The target is a bacterial ferredoxin.

Target sequence: MAYVVTEICVDCKYTSCAAVCPVEAFHEAPDTLYIDPDTCIDCNACQYECPIDAIFPDYDVPEKHKPSIEVNAKEANKFPVIVTTKPPLKGAKCSDPSK

Starting minibinder sequence: GPKSIAEIANMVARRIKEAEPKSDDEFMMALRRAFREGMRAVARLVKGASGKEIARAIKEMYRSMPEEVREEVKKAIKRRKARKQG

Backbone model:
Amino acid sequence: MAYVVTEICVDCKYTSCAAVCPVEAFHEAPDTLYIDPDTCIDCNACQYECPIDAIFPDYDVPEKHKPSIEVNAKEANKFPVIVTTKPPLKGAKCSDPSK
Amino acid sequence: GPKSIAEIANMVARRIKEAEPKSDDEFMMALRRAFREGMRAVARLVKGASGKEIARAIKEMYRSMPEEVREEVKKAIKRRKARKQG
């Protein structure tokens, strides 16, 4: 059981969620973030921190986003760990309502 | 019940030790279970706080656990990753 970053994060890449992860489960890809499900301790801190509601526990991922569960598991360890907050990407495809 | 983040963190650490885990996988299971209980206690302690305040309190609970417990968490994660990569 683990938290999952969905494709809502793609091109937005807010990183404050990674800064609150106590076990450093977040990995940084060029345009999104992934959670390593084997490192995640199911603590919910990251979901509270995400400003665009891109993060869900695996049992509560919306149906259209469920492929992200496997994507996080397969992709996370291909990219470096991120533990700090960085400026968000806010690219053209980011659907953040605050932009 | 616990009256501070430090008291909650000490309870979490005790629950992990009481589980007497025999492997890194059992350790991570004990950690997840104990942390779920700790999160419920944090939410009760900071009732009415914003989601961001709750997230920071959860991380503070983790930081308030005994250093040797936090080091055991890091080692278990590292060993489990090494086994996956082979």

None of these binders has been made or tested, so every structure and every effect on binding described here is a prediction.

## Trial 1: Lys59Ile and Lys84Leu

What happens when two binder lysines turn hydrophobic, through Lys59Ile and Lys84Leu? Lys59, in helix 3, hydrogen-bonds to the backbone of target Ala19 and rests on Val20, while the binder's Lys84, in helix 4, forms a salt bridge with target Asp38.

Predicted affinity falls, so the starting design remains the parent sequence. Ile59 touches target Val20 and Ala45, and Leu84 finds no lasting partner. The lost polar interactions probably matter, though neither substitution can be blamed individually.

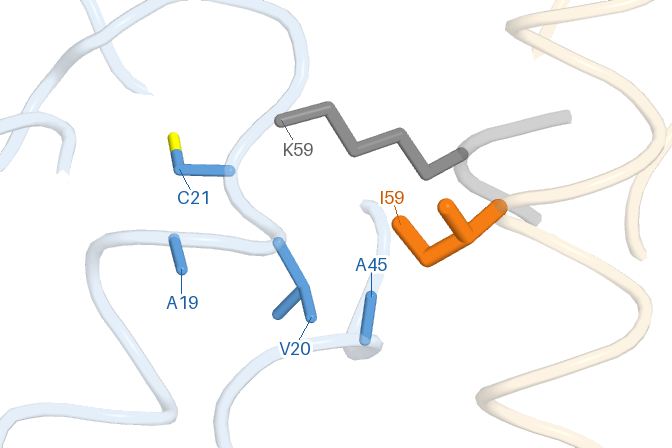
Lys59Ile, with the old side chain in gray, the new one in orange, and target Ala19, Val20, Cys21 and Ala45 in blue. The close-ups each come from a single predicted structure, whose polar contacts are dashed; the text follows the consensus of the predictions, so the two can differ.

## Trial 2: Ile58Leu

Does moving a methyl branch matter? Ile58Leu reshapes a helix 3 residue that sits against target Cys43 and Ala45.

The substitution is computed to be unfavorable and is dropped. Leu58 keeps target Ala45 but trades Cys43 for Tyr48, suggesting that isoleucine's shape fits better beside Cys43.

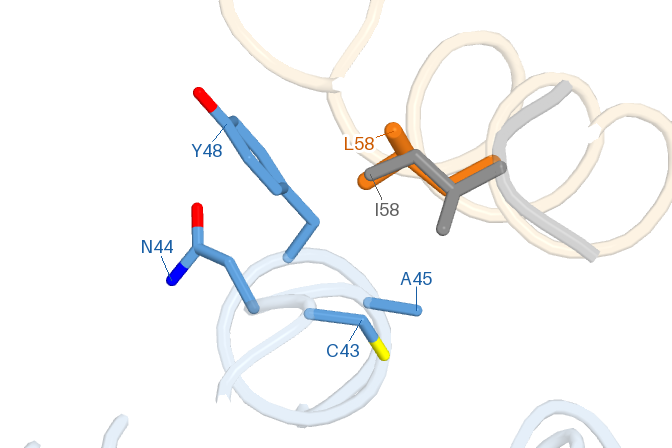
Ile58Leu beside target Cys43, Ala45 and Tyr48.

## Trial 3: Phe35His and Arg80Gln

How does the binder respond to Phe35His with Arg80Gln? Phe35, in helix 2, covers target Ile41 and Cys43, and the binder's Arg80, in helix 4, hydrogen-bonds to the backbone of target Asp38.

Predicted affinity decreases sharply, and both substitutions are discarded. The binder can no longer be placed reliably, so there are no new contacts to interpret. A polar ring may suit this hydrophobic patch poorly, and glutamine may lack arginine's reach.

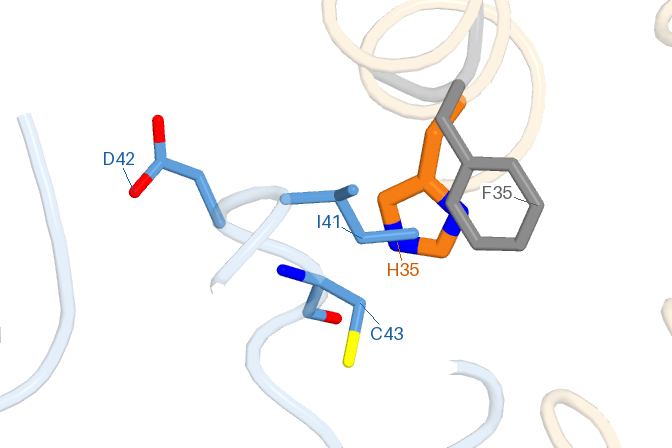
Phe35His with target Ile41, Asp42 and Cys43.

## Trial 4: Lys59Gly and Lys81Met

What do Lys59Gly and Lys81Met do together? Binder Lys59 engages target Ala19 and Val20, whereas Lys81, in binder helix 4, only brushes a target patch that includes His27, Asp36 and Thr39.

The pair is predicted to be very harmful, and the parent sequence stands. No dependable bound structure emerges. Glycine removes the side chain and tends to destabilize helices, which makes it a plausible cause, but methionine could contribute too.

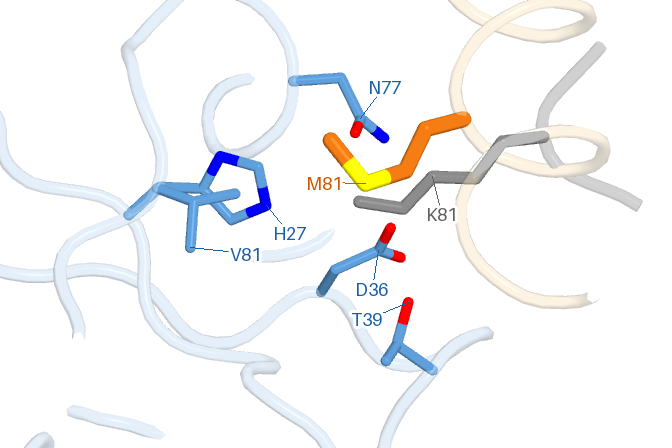
Lys81Met near target His27, Asp36, Thr39, Asn77 and Val81.

## Trial 5: Met39Phe

Would an aromatic ring suit binder position 39? Met39Phe replaces a helix 2 methionine that leans on target Cys43.

This is expected to reduce affinity, so methionine stays. Phe39 lies against target Asn44 and Tyr48 instead, and binder Arg32 rearranges its hydrogen bonds to the target backbone. The ring may be giving up Cys43 without offering its new polar neighbors a hydrogen bond.

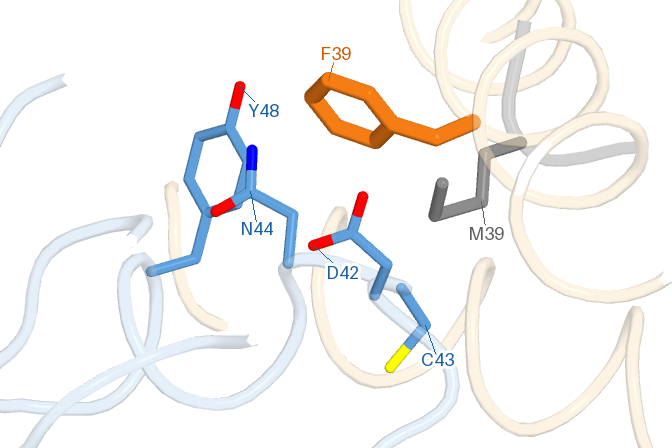
Met39Phe alongside target Cys43, Asn44 and Tyr48.

## Trial 6: Met39Glu

What about a charge in the same place? Met39Glu swaps the methionine touching target Cys43 for an acidic side chain of similar length.

Predicted affinity rises, and Glu39 joins the parent sequence. Like phenylalanine, it contacts target Asn44 and Tyr48, but it also hydrogen-bonds to Tyr48, which may explain the difference. Nearby, binder Arg36 gains a salt bridge with target Asp42, and binder Ile58 reaches target Tyr48.

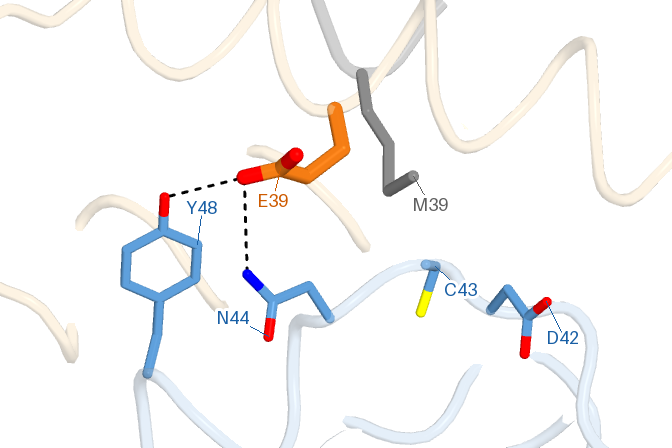
Met39Glu with target Asp42, Cys43, Asn44 and Tyr48.

## Trial 7: Ile58Glu and Tyr62Lys

How does helix 3 take the charges of Ile58Glu and Tyr62Lys? Binder Ile58 nestles among target Cys43, Ala45 and Tyr48, while binder Tyr62 lies over target Pro22, Val23 and Ile41.

The combination is computed to be strongly unfavorable and is set aside. With the bound arrangement uncertain, contacts cannot explain the loss. Burying charges on this largely nonpolar surface is probably costly, because they must shed water to get there.

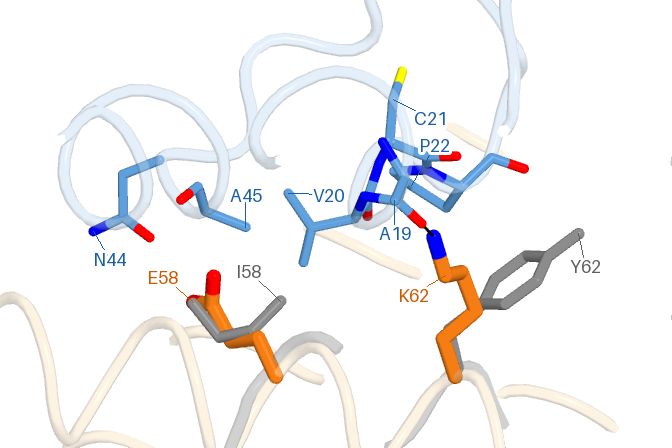
Ile58Glu and Tyr62Lys near target Val20, Pro22 and Ala45, with the old binder overlaid on the new pose.

## Trial 8: Lys59Arg

Is one basic residue as good as another? Lys59Arg lengthens the binder side chain that touches target Val20 and hydrogen-bonds to the Ala19 backbone.

Predicted affinity hardly moves, and lysine is retained. Arg59 makes the same contacts, so either long hydrogen-bond donor seems to serve.

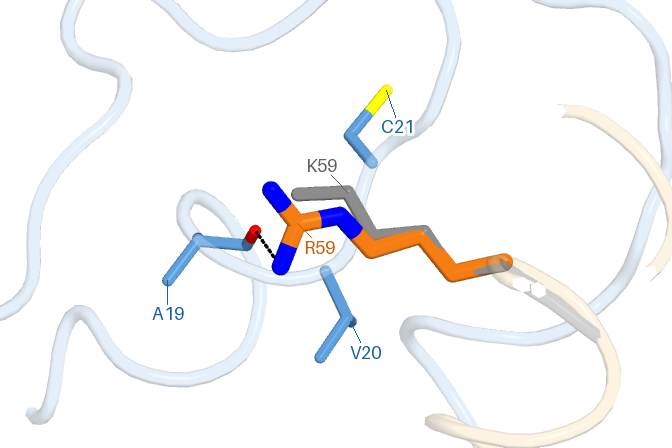
Lys59Arg next to target Ala19, Val20 and Cys21.

## Trial 9: Lys81Arg

What does that exchange do in helix 4, as Lys81Arg? In the current parent sequence, Lys81 forms a salt bridge with target Asp36 and a hydrogen bond with target Asn77.

The substitution is predicted to be harmless, but brings no clear gain and is not kept. Arg81 preserves the salt bridge and moves its hydrogen bond to target Thr39, apparently an even trade.

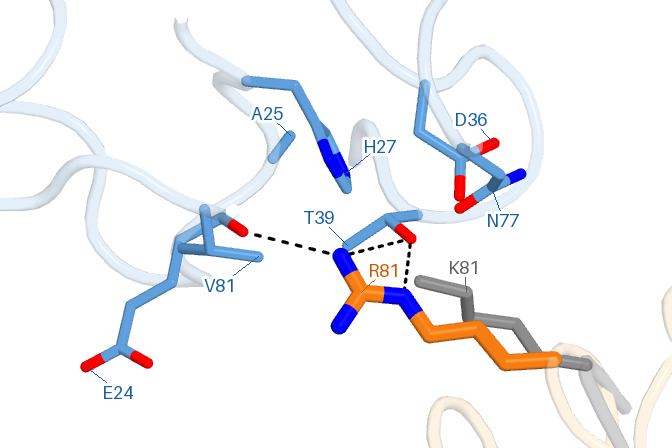
Lys81Arg among target residues including Asp36, Thr39 and Asn77.

## Trial 10: Glu39Trp and Gly51Met

What comes of adding bulk around target Tyr48 with Glu39Trp and Gly51Met? Binder Glu39 hydrogen-bonds to that tyrosine and touches target Asn44, while Gly51, in binder helix 3, just grazes the tyrosine.

Predicted affinity falls steeply, and neither substitution carries forward. Trp39 makes little contact, and although Met51 meets target Tyr48, binder Ile54 loses it. The missing hydrogen bond, crowding around the tyrosine, or both could be responsible.

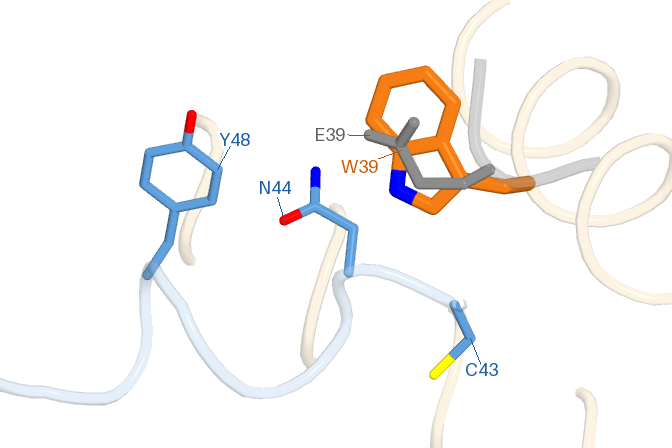
Glu39Trp beside target Cys43, Asn44 and Tyr48.

## Trial 11: Val46Met and Arg63Phe

Do residues outside the existing contacts matter? Val46Met, in binder helix 2, and Arg63Phe, in helix 3, replace side chains with no consistent target partner.

Together they are expected to enhance affinity, and both enter the parent sequence. Phe63 settles against target Pro22, while Met46 still has no regular contact. Aromatic rings pair well with proline, making Phe63 the likelier contributor, though neither substitution is tried alone.

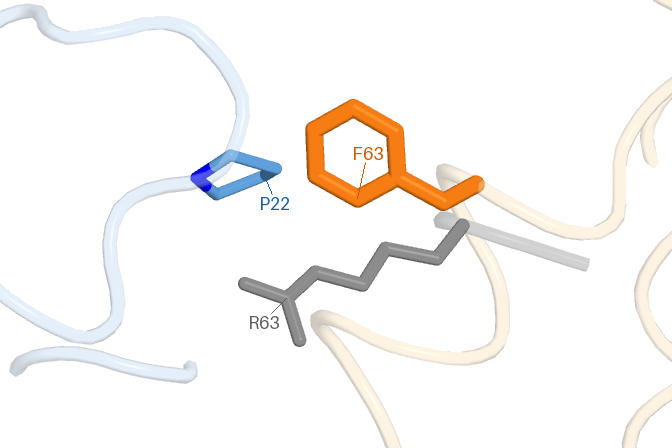
Arg63Phe and target Pro22.

## Trial 12: Phe35Met

How does a flexible chain compare with a ring? Phe35Met changes the binder residue lying on target Ile41 and Cys43.

Predicted affinity increases, and Met35 becomes part of the parent sequence. It has the same partners, so the contacts alone do not explain the gain. A smaller, nonaromatic side chain may fit the patch more comfortably.

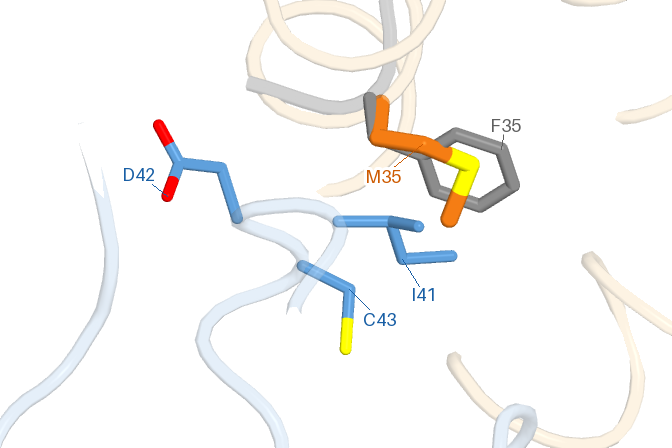
Phe35Met against target Ile41, Asp42 and Cys43.

## Trial 13: Met35Trp

What if that side chain grows? Met35Trp puts a double ring where the binder's methionine meets target Ile41 and Cys43.

Tryptophan is predicted to be harmful, so Met35 remains. Trp35 touches target Cys43 and hydrogen-bonds to its backbone, but leaves Ile41. Binder Arg32 also loses target Ile41, along with its hydrogen bonds to the Pro37 and Cys40 backbones. These losses seem to outweigh the gains, which include a salt bridge from Arg32 to target Asp42.

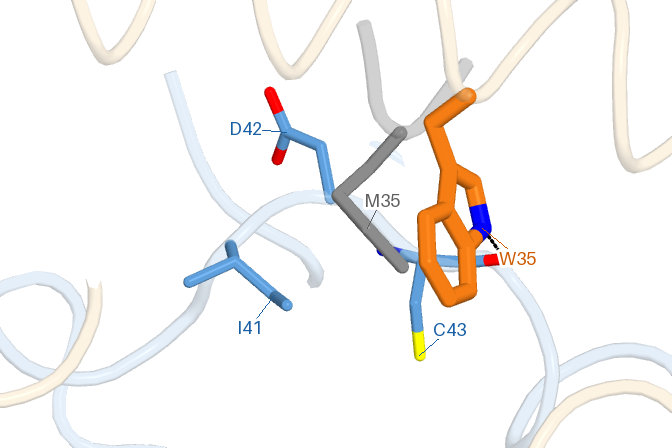
Met35Trp with target Ile41, Asp42 and Cys43.

## Trial 14: Lys84Arg

Does target Asp38 prefer a particular positive partner? Lys84Arg replaces the binder lysine that lies along it and forms a salt bridge.

The change is computed to be neutral, leaving the parent sequence as it is. Arg84 maintains the bridge, suggesting that charge matters more here than exact shape.

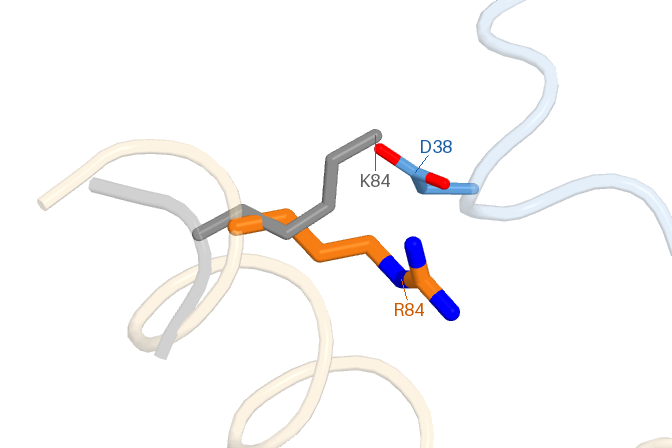
Lys84Arg and target Asp38.

## Trial 15: Lys52Tyr

How much does the salt bridge to target Glu49 contribute? Lys52Tyr removes the positive charge in binder helix 3 that forms it.

Predicted affinity holds about level, and tyrosine is not adopted. Tyr52 rests against target Glu49 while binder Arg56 takes over the salt bridge, which may compensate.

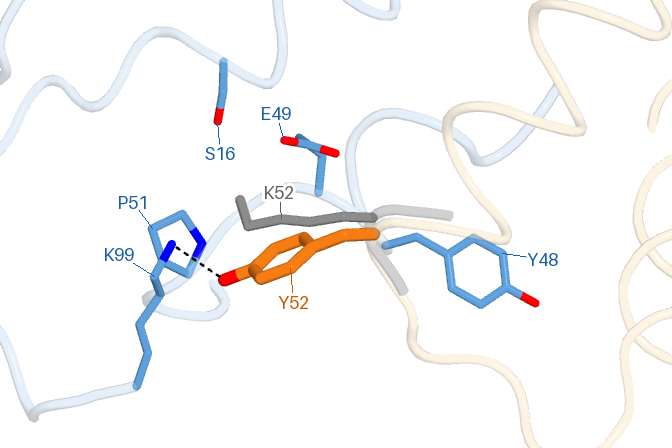
Lys52Tyr near target Ser16, Tyr48 and Glu49.

## Trial 16: Lys52His

How does a smaller polar ring fare there? Lys52His replaces the same binder lysine paired with target Glu49.

This is expected to leave affinity much the same, so Lys52 stays. His52 touches target Glu49 and hydrogen-bonds to it, implying that this site accepts several kinds of interaction.

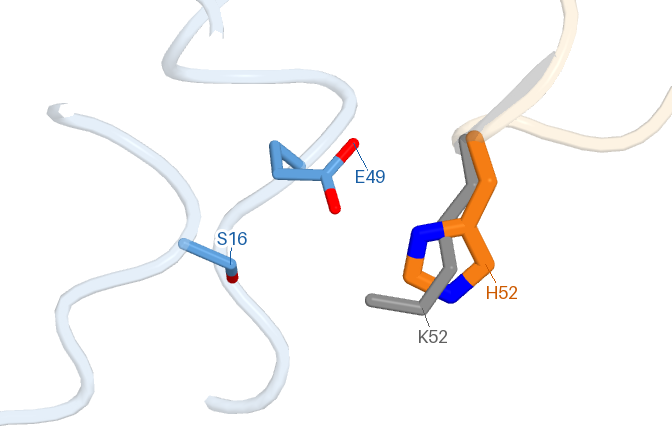
Lys52His with target Ser16 and Glu49.

## Trial 17: Met35Ile

What does branching do at binder position 35? Met35Ile puts a shorter, stiffer side chain in place of the methionine on target Ile41 and Cys43.

Predicted affinity is essentially unchanged, and the parent sequence keeps methionine. Ile35 covers the same target residues, consistent with a preference for medium-sized aliphatic side chains.

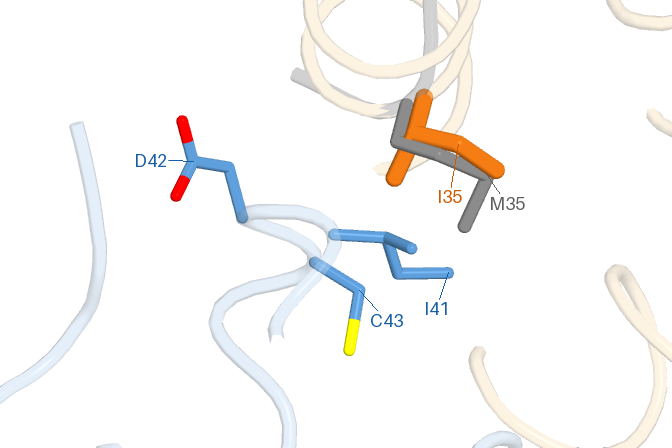
Met35Ile beside target Ile41, Asp42 and Cys43.

## Trial 18: Glu39Ile and Gly51Trp

What if Glu39Ile is paired with Gly51Trp? Binder Glu39 now touches target Cys43, Asn44 and Tyr48 and hydrogen-bonds to the tyrosine, which binder Gly51 only skims.

The pair is expected to reduce affinity greatly and is left out. Ile39 retains only target Cys43. Trp51 reaches target Tyr48, but binder Ile54 and Ala55 lose target Tyr48 and Val20, respectively. As in trial 10, the effect of the lost hydrogen bond cannot be separated from that of bulk at position 51.

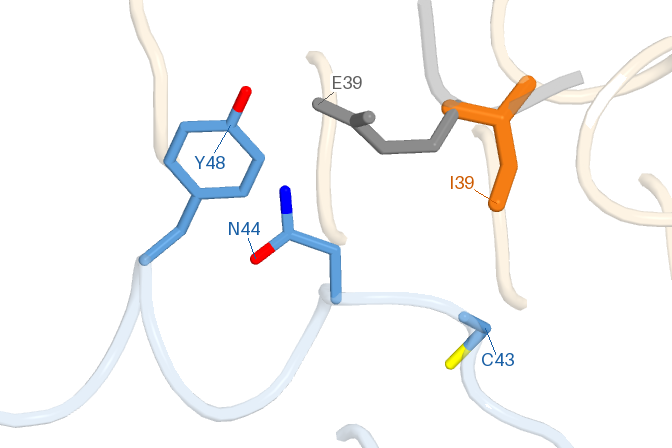
Glu39Ile next to target Cys43, Asn44 and Tyr48.

## What this ferredoxin wants from a binder

The best design comes from trial 12 and carries Phe35Met, Met39Glu, Val46Met and Arg63Phe. Its predicted affinity is far higher than that of the start, and its interface is modelled with confidence.

Final sequence: GPKSIAEIANMVARRIKEAEPKSDDEFMMALRRAMREGERAVARLMKGASGKEIARAIKEMYFSMPEEVREEVKKAIKRRKARKQG

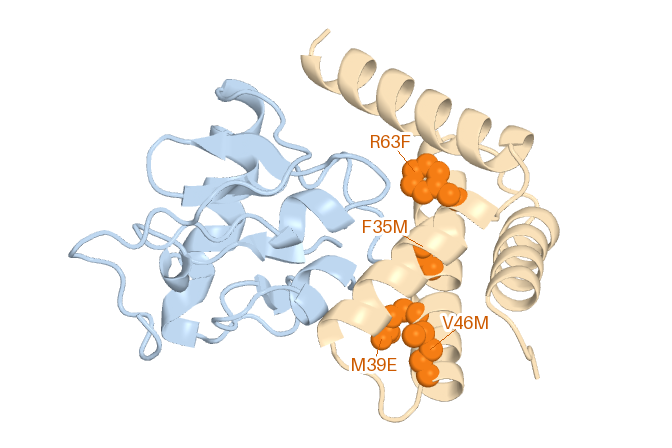
The final complex, with the target in pale blue, the binder in pale orange and side chains that differ from the start as orange spheres.

In binder helix 2, the predictions favor methionine or isoleucine at position 35, over target Ile41 and Cys43, and glutamate at 39 to hydrogen-bond with target Tyr48. Binder Arg32 and Arg36, never varied, add polar links to the target backbone and to target Asp42, respectively.

In helix 3, they favor isoleucine at 58 against target Cys43 and Ala45, and lysine or arginine at 59 to reach the target's Ala19 backbone. Aromatic rings at binder positions 62 and 63 appear to suit target Pro22, though that evidence comes from paired substitutions. Position 52 is more forgiving, accepting lysine, tyrosine or histidine. In helix 4, lysine or arginine serves at 81 and 84, opposite target Asp36 and Asp38.

The predictions argue against aromatic rings at binder positions 35 and 39, and even against leucine at 58. They also disfavor combinations that put charges at 58 and 62, remove the hydrogen-bond donor at 59, or enlarge Gly51 while giving up Glu39.